The starting design is an antibody Fv, made of heavy-chain (HC) and light-chain (LC) variable domains, set against a Pseudoroseomonas protein listed as glutathione peroxidase, possibly a single domain of it. Every structure and binding effect described here is inferred by computation, not observed in an experiment.

Target sequence: MSTDTPPDRLSSNPKSPHYDAAAIERGVGVRFKGVEKNNVDEYCVSEGWVRLTLGNSVDRKGNPMTMKLQGTVEPYFRDAG

Starting design: VH: QVQLQESGPGLVAPSQSLSITCTVSGFSLTSSRVNWVRQPPGKGLEWLGMIRGSGSTSYNSALKSRLSISKDNSKSQVFLKMNSLHTDDTARYYCARGEKAALYYWGQGTTLTVSS VL: DIVLTQSPASLSASVGETVTITCRASGNRFMSVAWYQQKQGKSPQLLVYYSKKLEDGVPSRFSGSGSGTQYSLKINSLQPEDFGSYYCQHRGEESLTFGGGTKLEIK

Modelled complex:
Amino acid sequence: MSTDTPPDRLSSNPKSPHYDAAAIERGVGVRFKGVEKNNVDEYCVSEGWVRLTLGNSVDRKGNPMTMKLQGTVEPYFRDAG
Amino acid sequence: QVQLQESGPGLVAPSQSLSITCTVSGFSLTSSRVNWVRQPPGKGLEWLGMIRGSGSTSYNSALKSRLSISKDNSKSQVFLKMNSLHTDDTARYYCARGEKAALYYWGQGTTLTVSS
Amino acid sequence: DIVLTQSPASLSASVGETVTITCRASGNRFMSVAWYQQKQGKSPQLLVYYSKKLEDGVPSRFSGSGSGTQYSLKINSLQPEDFGSYYCQHRGEESLTFGGGTKLEIK
């Protein structure tokens, strides 16, 4: 039985429990609300969100600002075919 | 065992069309992607496009209007056609087979010169 | 499409030195790169795939590293046969992108 789909949740942060080096090596693209999204830092299909980094914006502590957007998430492996 | 070999016209006049053939052996065109890459003299590598095992194609967006890639699975040949040639199209043209997100096998390349 | 920015564009080094070439990607962080060596007059040859894995037959003095948007190729103990050009590459679903290249010259 084939299970060739990306994980339900995937983070690009190596310290995250949702980091998956094997999936990332293959390349994972993310469609959000039917549109390809670049700069996705993390997603969750079952909870229906993506997390994006907001350019060069920082919060009051100097950390990169991120935005969590709710909607349909469709990840896919780029190395297919 | 896996081999790719390009053959083309060598010299073509501006405004004419290019046709280059990649002949492959040691693998099936129905199960592998073949990519076309060019390199102008003294410059870097530029991806032109690819054809998948299914026959579907993808192209470099800057060149898409002038490019056509096709194949003949039974003859183990992949074809690159480029219309409306400019002197800037002078380059060495390669075909390459991909695997694991990389181009593992390359042909020797064939030189195209576009000159009056 | 993802843009790959290589640096430096050229460098000179002596035999025995260690050099590092970098490749920065625009956009999506769920990716990997491949690295190629091209000697003058020859076809490119694969050195590294999936960012860190050496292709069979590549000397262990080559190593790849990086993740997210920053990737590196390191050459330890540079040998005379290592001069040439180096390219990083990424494959997307409908495109394939090379970095601009790094020319490595032996002093």

Numbering is sequential along each chain, and binder residues carry an HC or LC label. The light chain makes most of the contacts. In CDR-L1, LC F30 sits among target L10, I24, V28, V30, V40 and Y43, while LC R29 forms a salt bridge with target D41. LC S32, Y50 and K53 gather around target E25, on a helix. In CDR-L3, LC E93 pairs with target R31 and hydrogen-bonds to target Y76. LC N28, H90 and R91 hydrogen-bond to target R78, and HC R33 reaches the target's C-terminal backbone.

Each design is built on and compared with the template, meaning the best design so far.

## Design 1

What do LC S32Y, Y50A and E93D do together?

Prediction: They are predicted to impair binding severely. Target E25 loses its backbone hydrogen bond to LC S32, most of its packing with LC position 50 and its salt bridge with LC K53. LC D93 still pairs with target R31 but lies near the like charge of target E36. Stripping contacts from target E25 may be the main cost, though no mutation is isolated. The template stays.

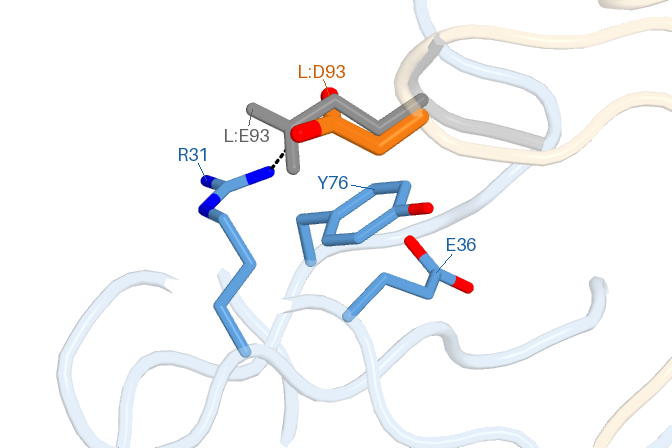
LC E93D near target R31, E36 and Y76, with the old binder overlaid on the new pose, the old side chain gray, the new one orange and target residues blue. These views use one predicted model apiece and draw its polar contacts as dashes; some don't hold up in repeat predictions, and the text doesn't count them.

## Design 2

How does the complex respond to LC G27R, F30L and R91Q?

Prediction: The predicted effect is strongly negative. LC L30 keeps the backbone pairing with target V28 but loses target S11, V30, V40 and D41, suggesting that leucine underfills the pocket. LC Q91 gives up arginine's hydrogen bonds to the target R78 and D79 backbone, and the LC R29 salt bridge disappears. LC R27 adds packing on target N38, but the set is dropped.

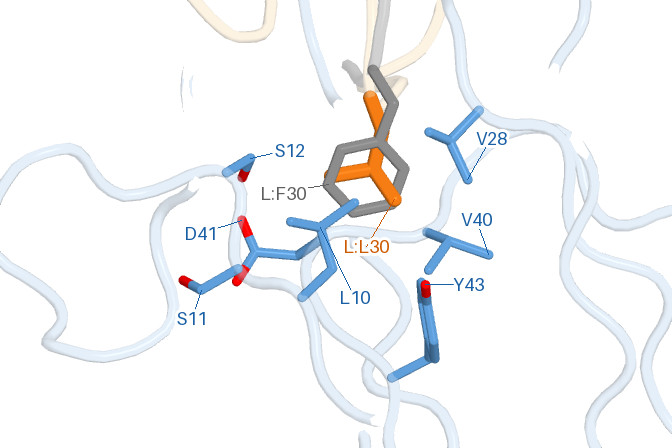
LC F30L among target L10, S11, S12, V28, V40, D41 and Y43.

## Design 3

What happens with LC E93S alone?

Prediction: This mutation is predicted to improve binding. Serine gives up the salt bridge with target R31 but keeps the hydrogen bond and packing with target Y76, while LC R29 gains a hydrogen bond to target T53. A small hydroxyl may serve this site without the cost of desolvating a charge. This design becomes the template.

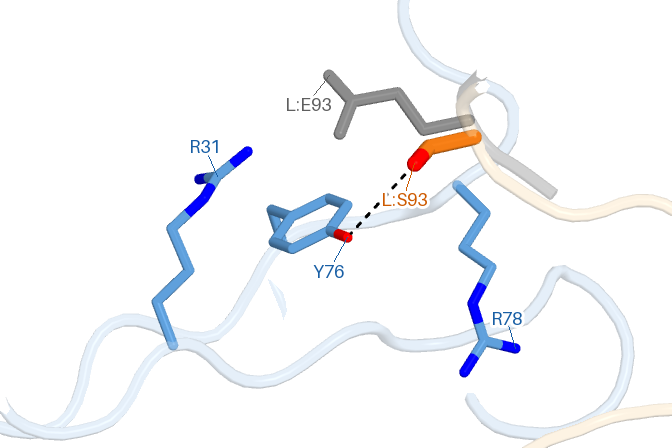
LC E93S beside target R31, Y76 and R78.

## Design 4

What follows from HC R33Y with LC R29Q and Y50F?

Prediction: The trio is predicted to destabilize the complex greatly. HC Y33 loses the hydrogen bond to the target G81 backbone and finds no lasting partner. LC Q29 still lies against target S12 and D41, without the salt bridge or the bond to target T53. LC F50 preserves packing on target E25, so the lost arginine contacts seem the likelier cause. None is kept.

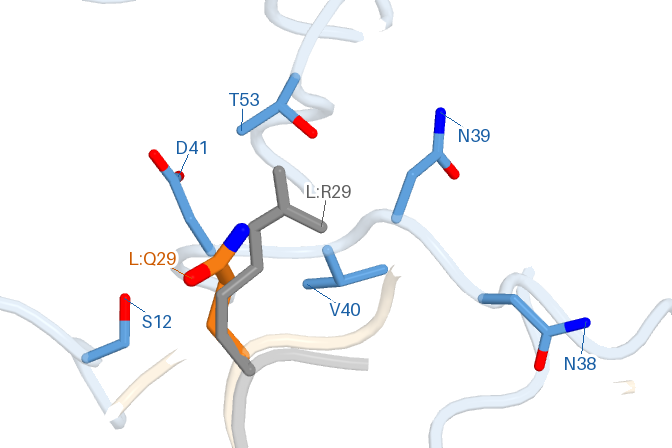
LC R29Q with target S12, N38, D41 and T53.

## Design 5

What is the effect of three tyrosines, LC F30Y, S32Y and S93Y?

Prediction: They are predicted to impair binding severely. The modelled binder has no reliable placement, so new contacts cannot be read. In the template, LC F30 fills the pocket and the serines hydrogen-bond to target E25 and Y76. Enlarging all three may crowd the interface. The template is unchanged.

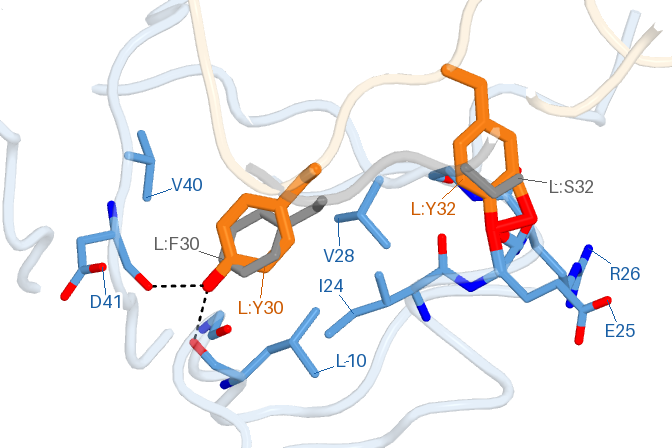
LC F30Y and S32Y with target L10, I24, E25, V28 and V40.

## Design 6

How does LC M31F fare by itself?

Prediction: Its predicted effect is strongly negative. Like methionine, the ring only grazes target I24, G27 and R78. HC A101 gains contact with target D79, but LC N28 and F30 lose hydrogen bonds to target R78, and LC R29 loses its bond to target T53. In this template, the ring seems to disturb CDR-L1 without adding packing of its own. It is not retained.

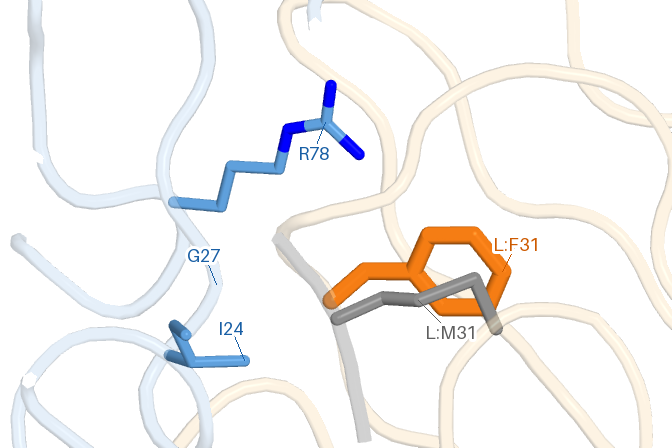
LC M31F near target I24, G27 and R78.

## Design 7

What comes of HC R33Q with LC N28Q and S93E?

Prediction: These mutations are predicted to destabilize the complex. HC Q33 no longer hydrogen-bonds to target G81. LC Q28 bonds to target N38 and R78 but loses the backbone pairing that asparagine makes with target N38. The restored LC E93 touches target Y76 without a hydrogen bond, and its original salt bridge does not return. The losses may add up, and the template stands.

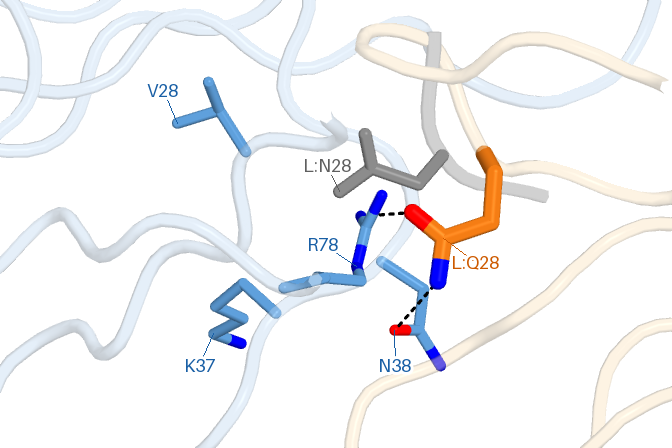
LC N28Q with target V28, K37, N38 and R78.

## Design 8

What does LC S32P do as a single mutation?

Prediction: It is predicted to impair binding sharply. Proline has neither a hydroxyl nor a backbone NH to donate, and the hydrogen bond to target E25 goes as the residue shifts onto target R26 and G27. LC N28 also loses its bond to target R78, and LC F30 its contact with target D41. The rigid ring may fit poorly with this version of the loop, and it is set aside.

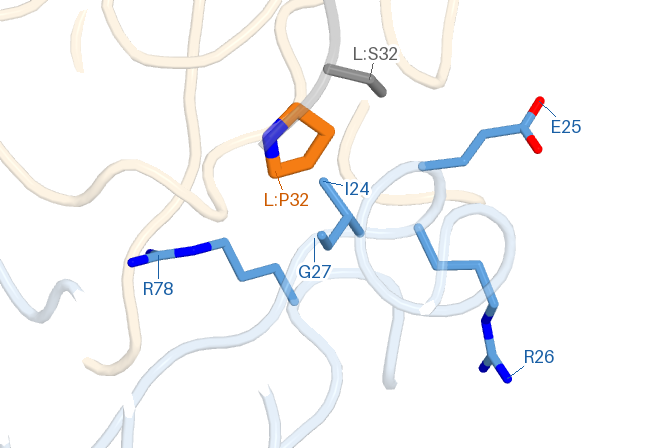
LC S32P beside target E25, R26 and G27.

## Design 9

What is the result of HC A101S in CDR-H3?

Prediction: Binding is predicted to stay about the same. Alanine has no persistent target contact, and serine only brushes target R26 and D79. LC R91 gains a hydrogen bond to the target D79 backbone, with no clear benefit. This peripheral position seems to tolerate either small residue. The template keeps alanine.

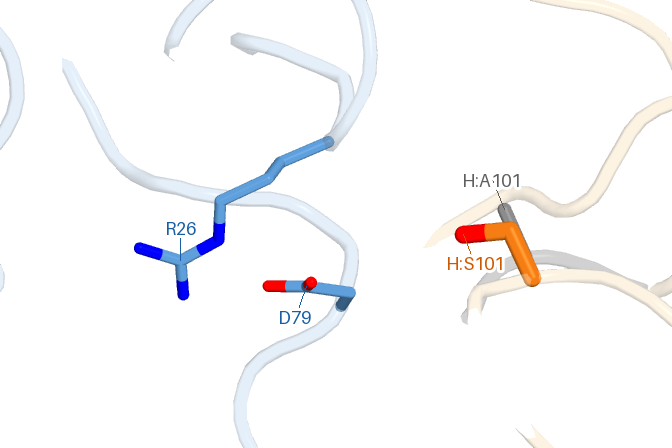
HC A101S near target R26 and D79.

## Design 10

How do HC R52K and LC R29N and S93K affect the interface?

Prediction: The predicted effect is negative. LC N29 retains only target S12, losing target D41 and T53. LC K93 drops the hydrogen bond to target Y76 and brings positive charge near target R31, where repulsion is plausible. HC K52 loses only a faint contact with target G81. The set is discarded.

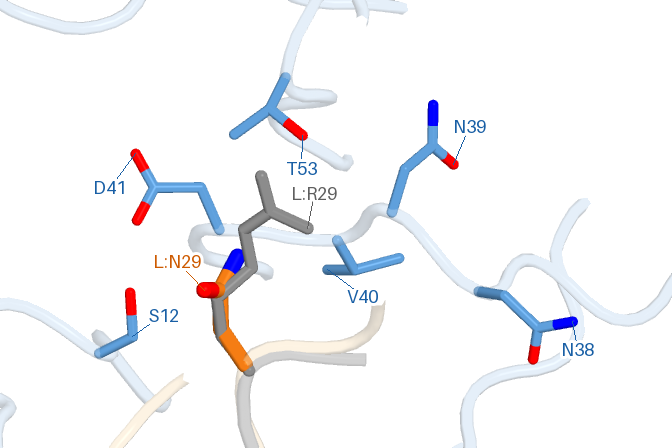
LC R29N with target S12, N38, D41 and T53.

## Design 11

What if LC N28I, Y50T and S93V are combined?

Prediction: The combination is predicted to destabilize the complex severely. No dependable binding arrangement emerges. Isoleucine and valine lack the polar groups that bond to target R78 and Y76 in the template, and threonine offers less surface than tyrosine to target E25. Any of these could matter. The template remains.

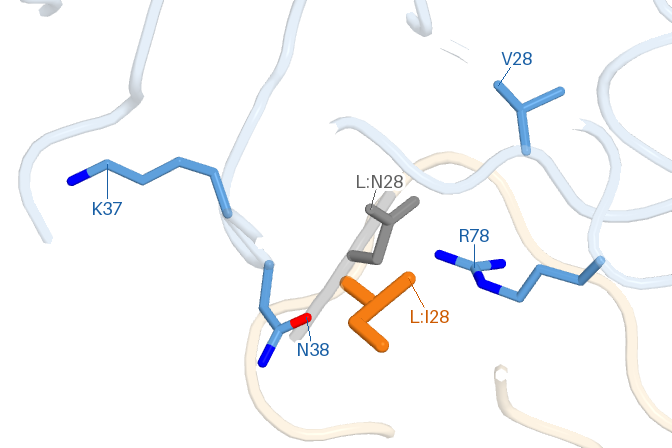
LC N28I near target V28, K37, N38 and R78.

## Design 12

What does the lone mutation LC Y50H change?

Prediction: It is predicted to impair binding. Histidine rests on target E25 just as tyrosine does, and LC R91 even gains a hydrogen bond to the target D79 backbone. The contacts do not explain the decline. Tyrosine stays.

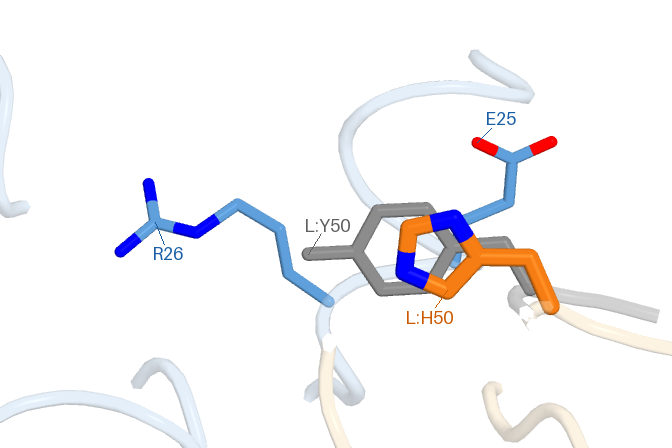
LC Y50H beside target E25 and R26.

## Design 13

How do LC F30Y, G92P and S93G work together?

Prediction: Their predicted effect is strongly negative. LC Y30 occupies the pocket and hydrogen-bonds to the target L10 backbone, but loses target S11, D41 and R78. LC G93 abandons target Y76, while LC P92, like the glycine before it, scarcely reaches target R78. LC N28 also loses its bond to target R78. The pocket and CDR-L3 changes may both contribute, and none is adopted.

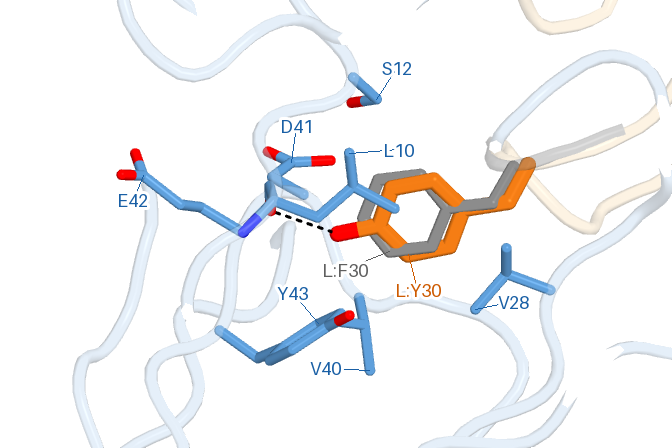
LC F30Y among target L10, S12, V28, V40 and Y43.

## Design 14

What is the outcome of HC R33G with LC M31Q and S93R?

Prediction: A large destabilization of the complex is predicted. HC G33 loses the hydrogen bond to target G81, and LC Q31 remains as marginal as methionine. LC R93, like the earlier lysine, lacks the bond to target Y76 and approaches target R31, again suggesting repulsion. LC N28 trades its backbone pairing with target N38 for contacts with target V28 and V40. The template is retained.

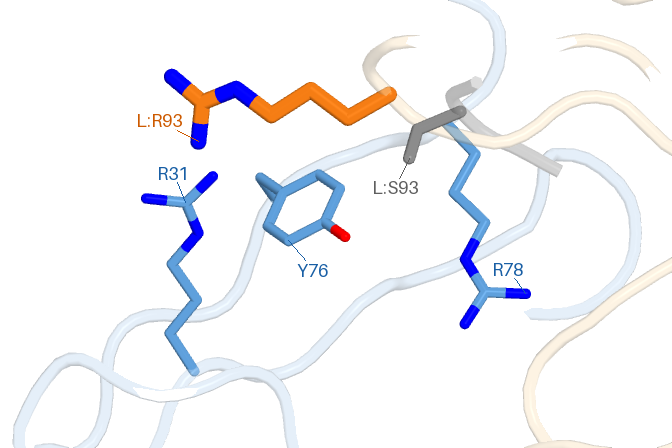
LC S93R with target R31, Y76 and R78.

## Design 15

What do HC G98S and A101S do alongside LC R29F?

Prediction: Together they are predicted to stabilize the complex. LC F29 exchanges arginine's salt bridge and hydrogen bond for packing on target N39, D41 and T53. Broad surface contact may substitute for charge here, in a way the smaller glutamine and asparagine may not. HC S98 has no regular target contact, HC S101 only skims the target, and HC R33 gains a bond to the target D79 backbone. The ring is a plausible contributor but is not tested alone. All three mutations enter the template.

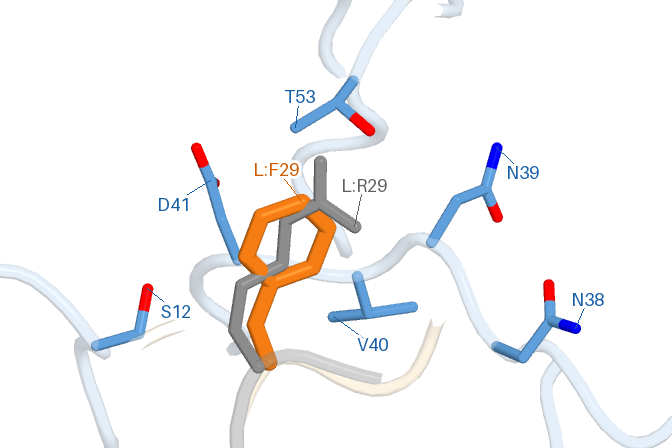
LC R29F with target S12, N39, V40, D41 and T53.

## Design 16

What happens when LC M31F and S32P are made together in this template?

Prediction: The pair is predicted to improve binding, although each alone has a strongly negative predicted effect in the earlier template. LC F31 now lies against target G27, V28 and G29, where glycines leave room for a ring. LC P32 loses serine's hydrogen bond but stays on target E25. LC S67 gains contact with target P14 and LC S93 regains its bond to target Y76, while HC R33 loses its bond to target G81. Proline may shape the loop to seat the ring, or the newer template, with LC F29, may enable the fit. Both mutations are carried forward.

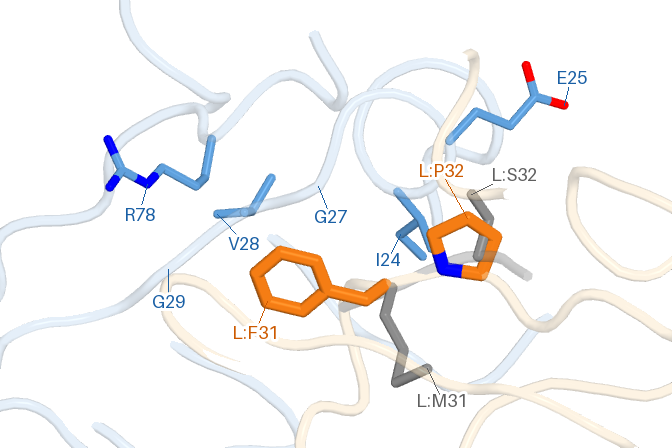
LC M31F and S32P with target E25, G27, V28 and G29.

## Design 17

How does the design respond to LC F29P, F30R and F31W?

Prediction: These mutations are predicted to impair binding drastically. The binder's position becomes too uncertain to assign contacts. All three packing phenylalanines are replaced, and burying arginine in the largely hydrophobic pocket would probably be costly, though its share cannot be separated. The template stays.

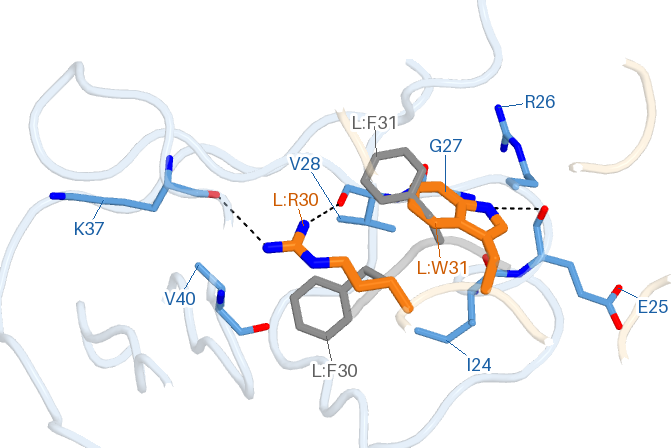
LC F30R and F31W with target I24, G27, V28 and V40.

## The overall best design

Design 16 is the best, with a confidently modelled interface and much better predicted binding than the start. It carries HC G98S and A101S, and LC R29F, M31F, S32P and E93S.

Final design: VH: QVQLQESGPGLVAPSQSLSITCTVSGFSLTSSRVNWVRQPPGKGLEWLGMIRGSGSTSYNSALKSRLSISKDNSKSQVFLKMNSLHTDDTARYYCARSEKSALYYWGQGTTLTVSS VL: DIVLTQSPASLSASVGETVTITCRASGNFFFPVAWYQQKQGKSPQLLVYYSKKLEDGVPSRFSGSGSGTQYSLKINSLQPEDFGSYYCQHRGSESLTFGGGTKLEIK

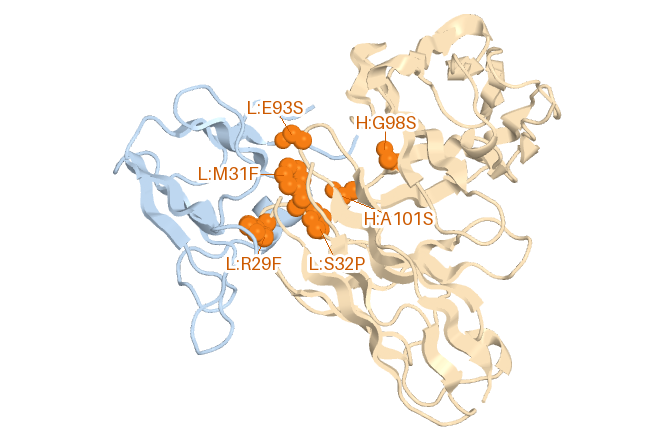
The whole final complex, with the target pale blue, the binder pale orange and side chains that differ from the start as orange spheres.

## What this target wants

The predictions favor an aromatic CDR-L1 centered on LC F30, which fills the pocket of target L10, I24, V28, V30, V40 and Y43 and pairs with the target V28 backbone. Beside it, LC F29 covers target N39 through D41 and T53, and LC F31 covers target G27 through G29. LC F31 and P32 are favored as a pair in the LC F29 background, but not singly in the earlier template.

Around this core, the predictions favor LC N28 for backbone pairing with target N38, LC Y50 and K53 at target E25, a small hydroxyl at LC position 93 for target Y76, and HC R33 at the target's tail. The final model also pairs LC E94 with target R78, which lies near the like charge of HC R52.

The predictions disfavor histidine at LC position 50. On evidence from combined mutations only, they also argue against replacing LC F30, N28 or HC R33, and against positive charge near target R31. Close fit appears to count for more than keeping every salt bridge.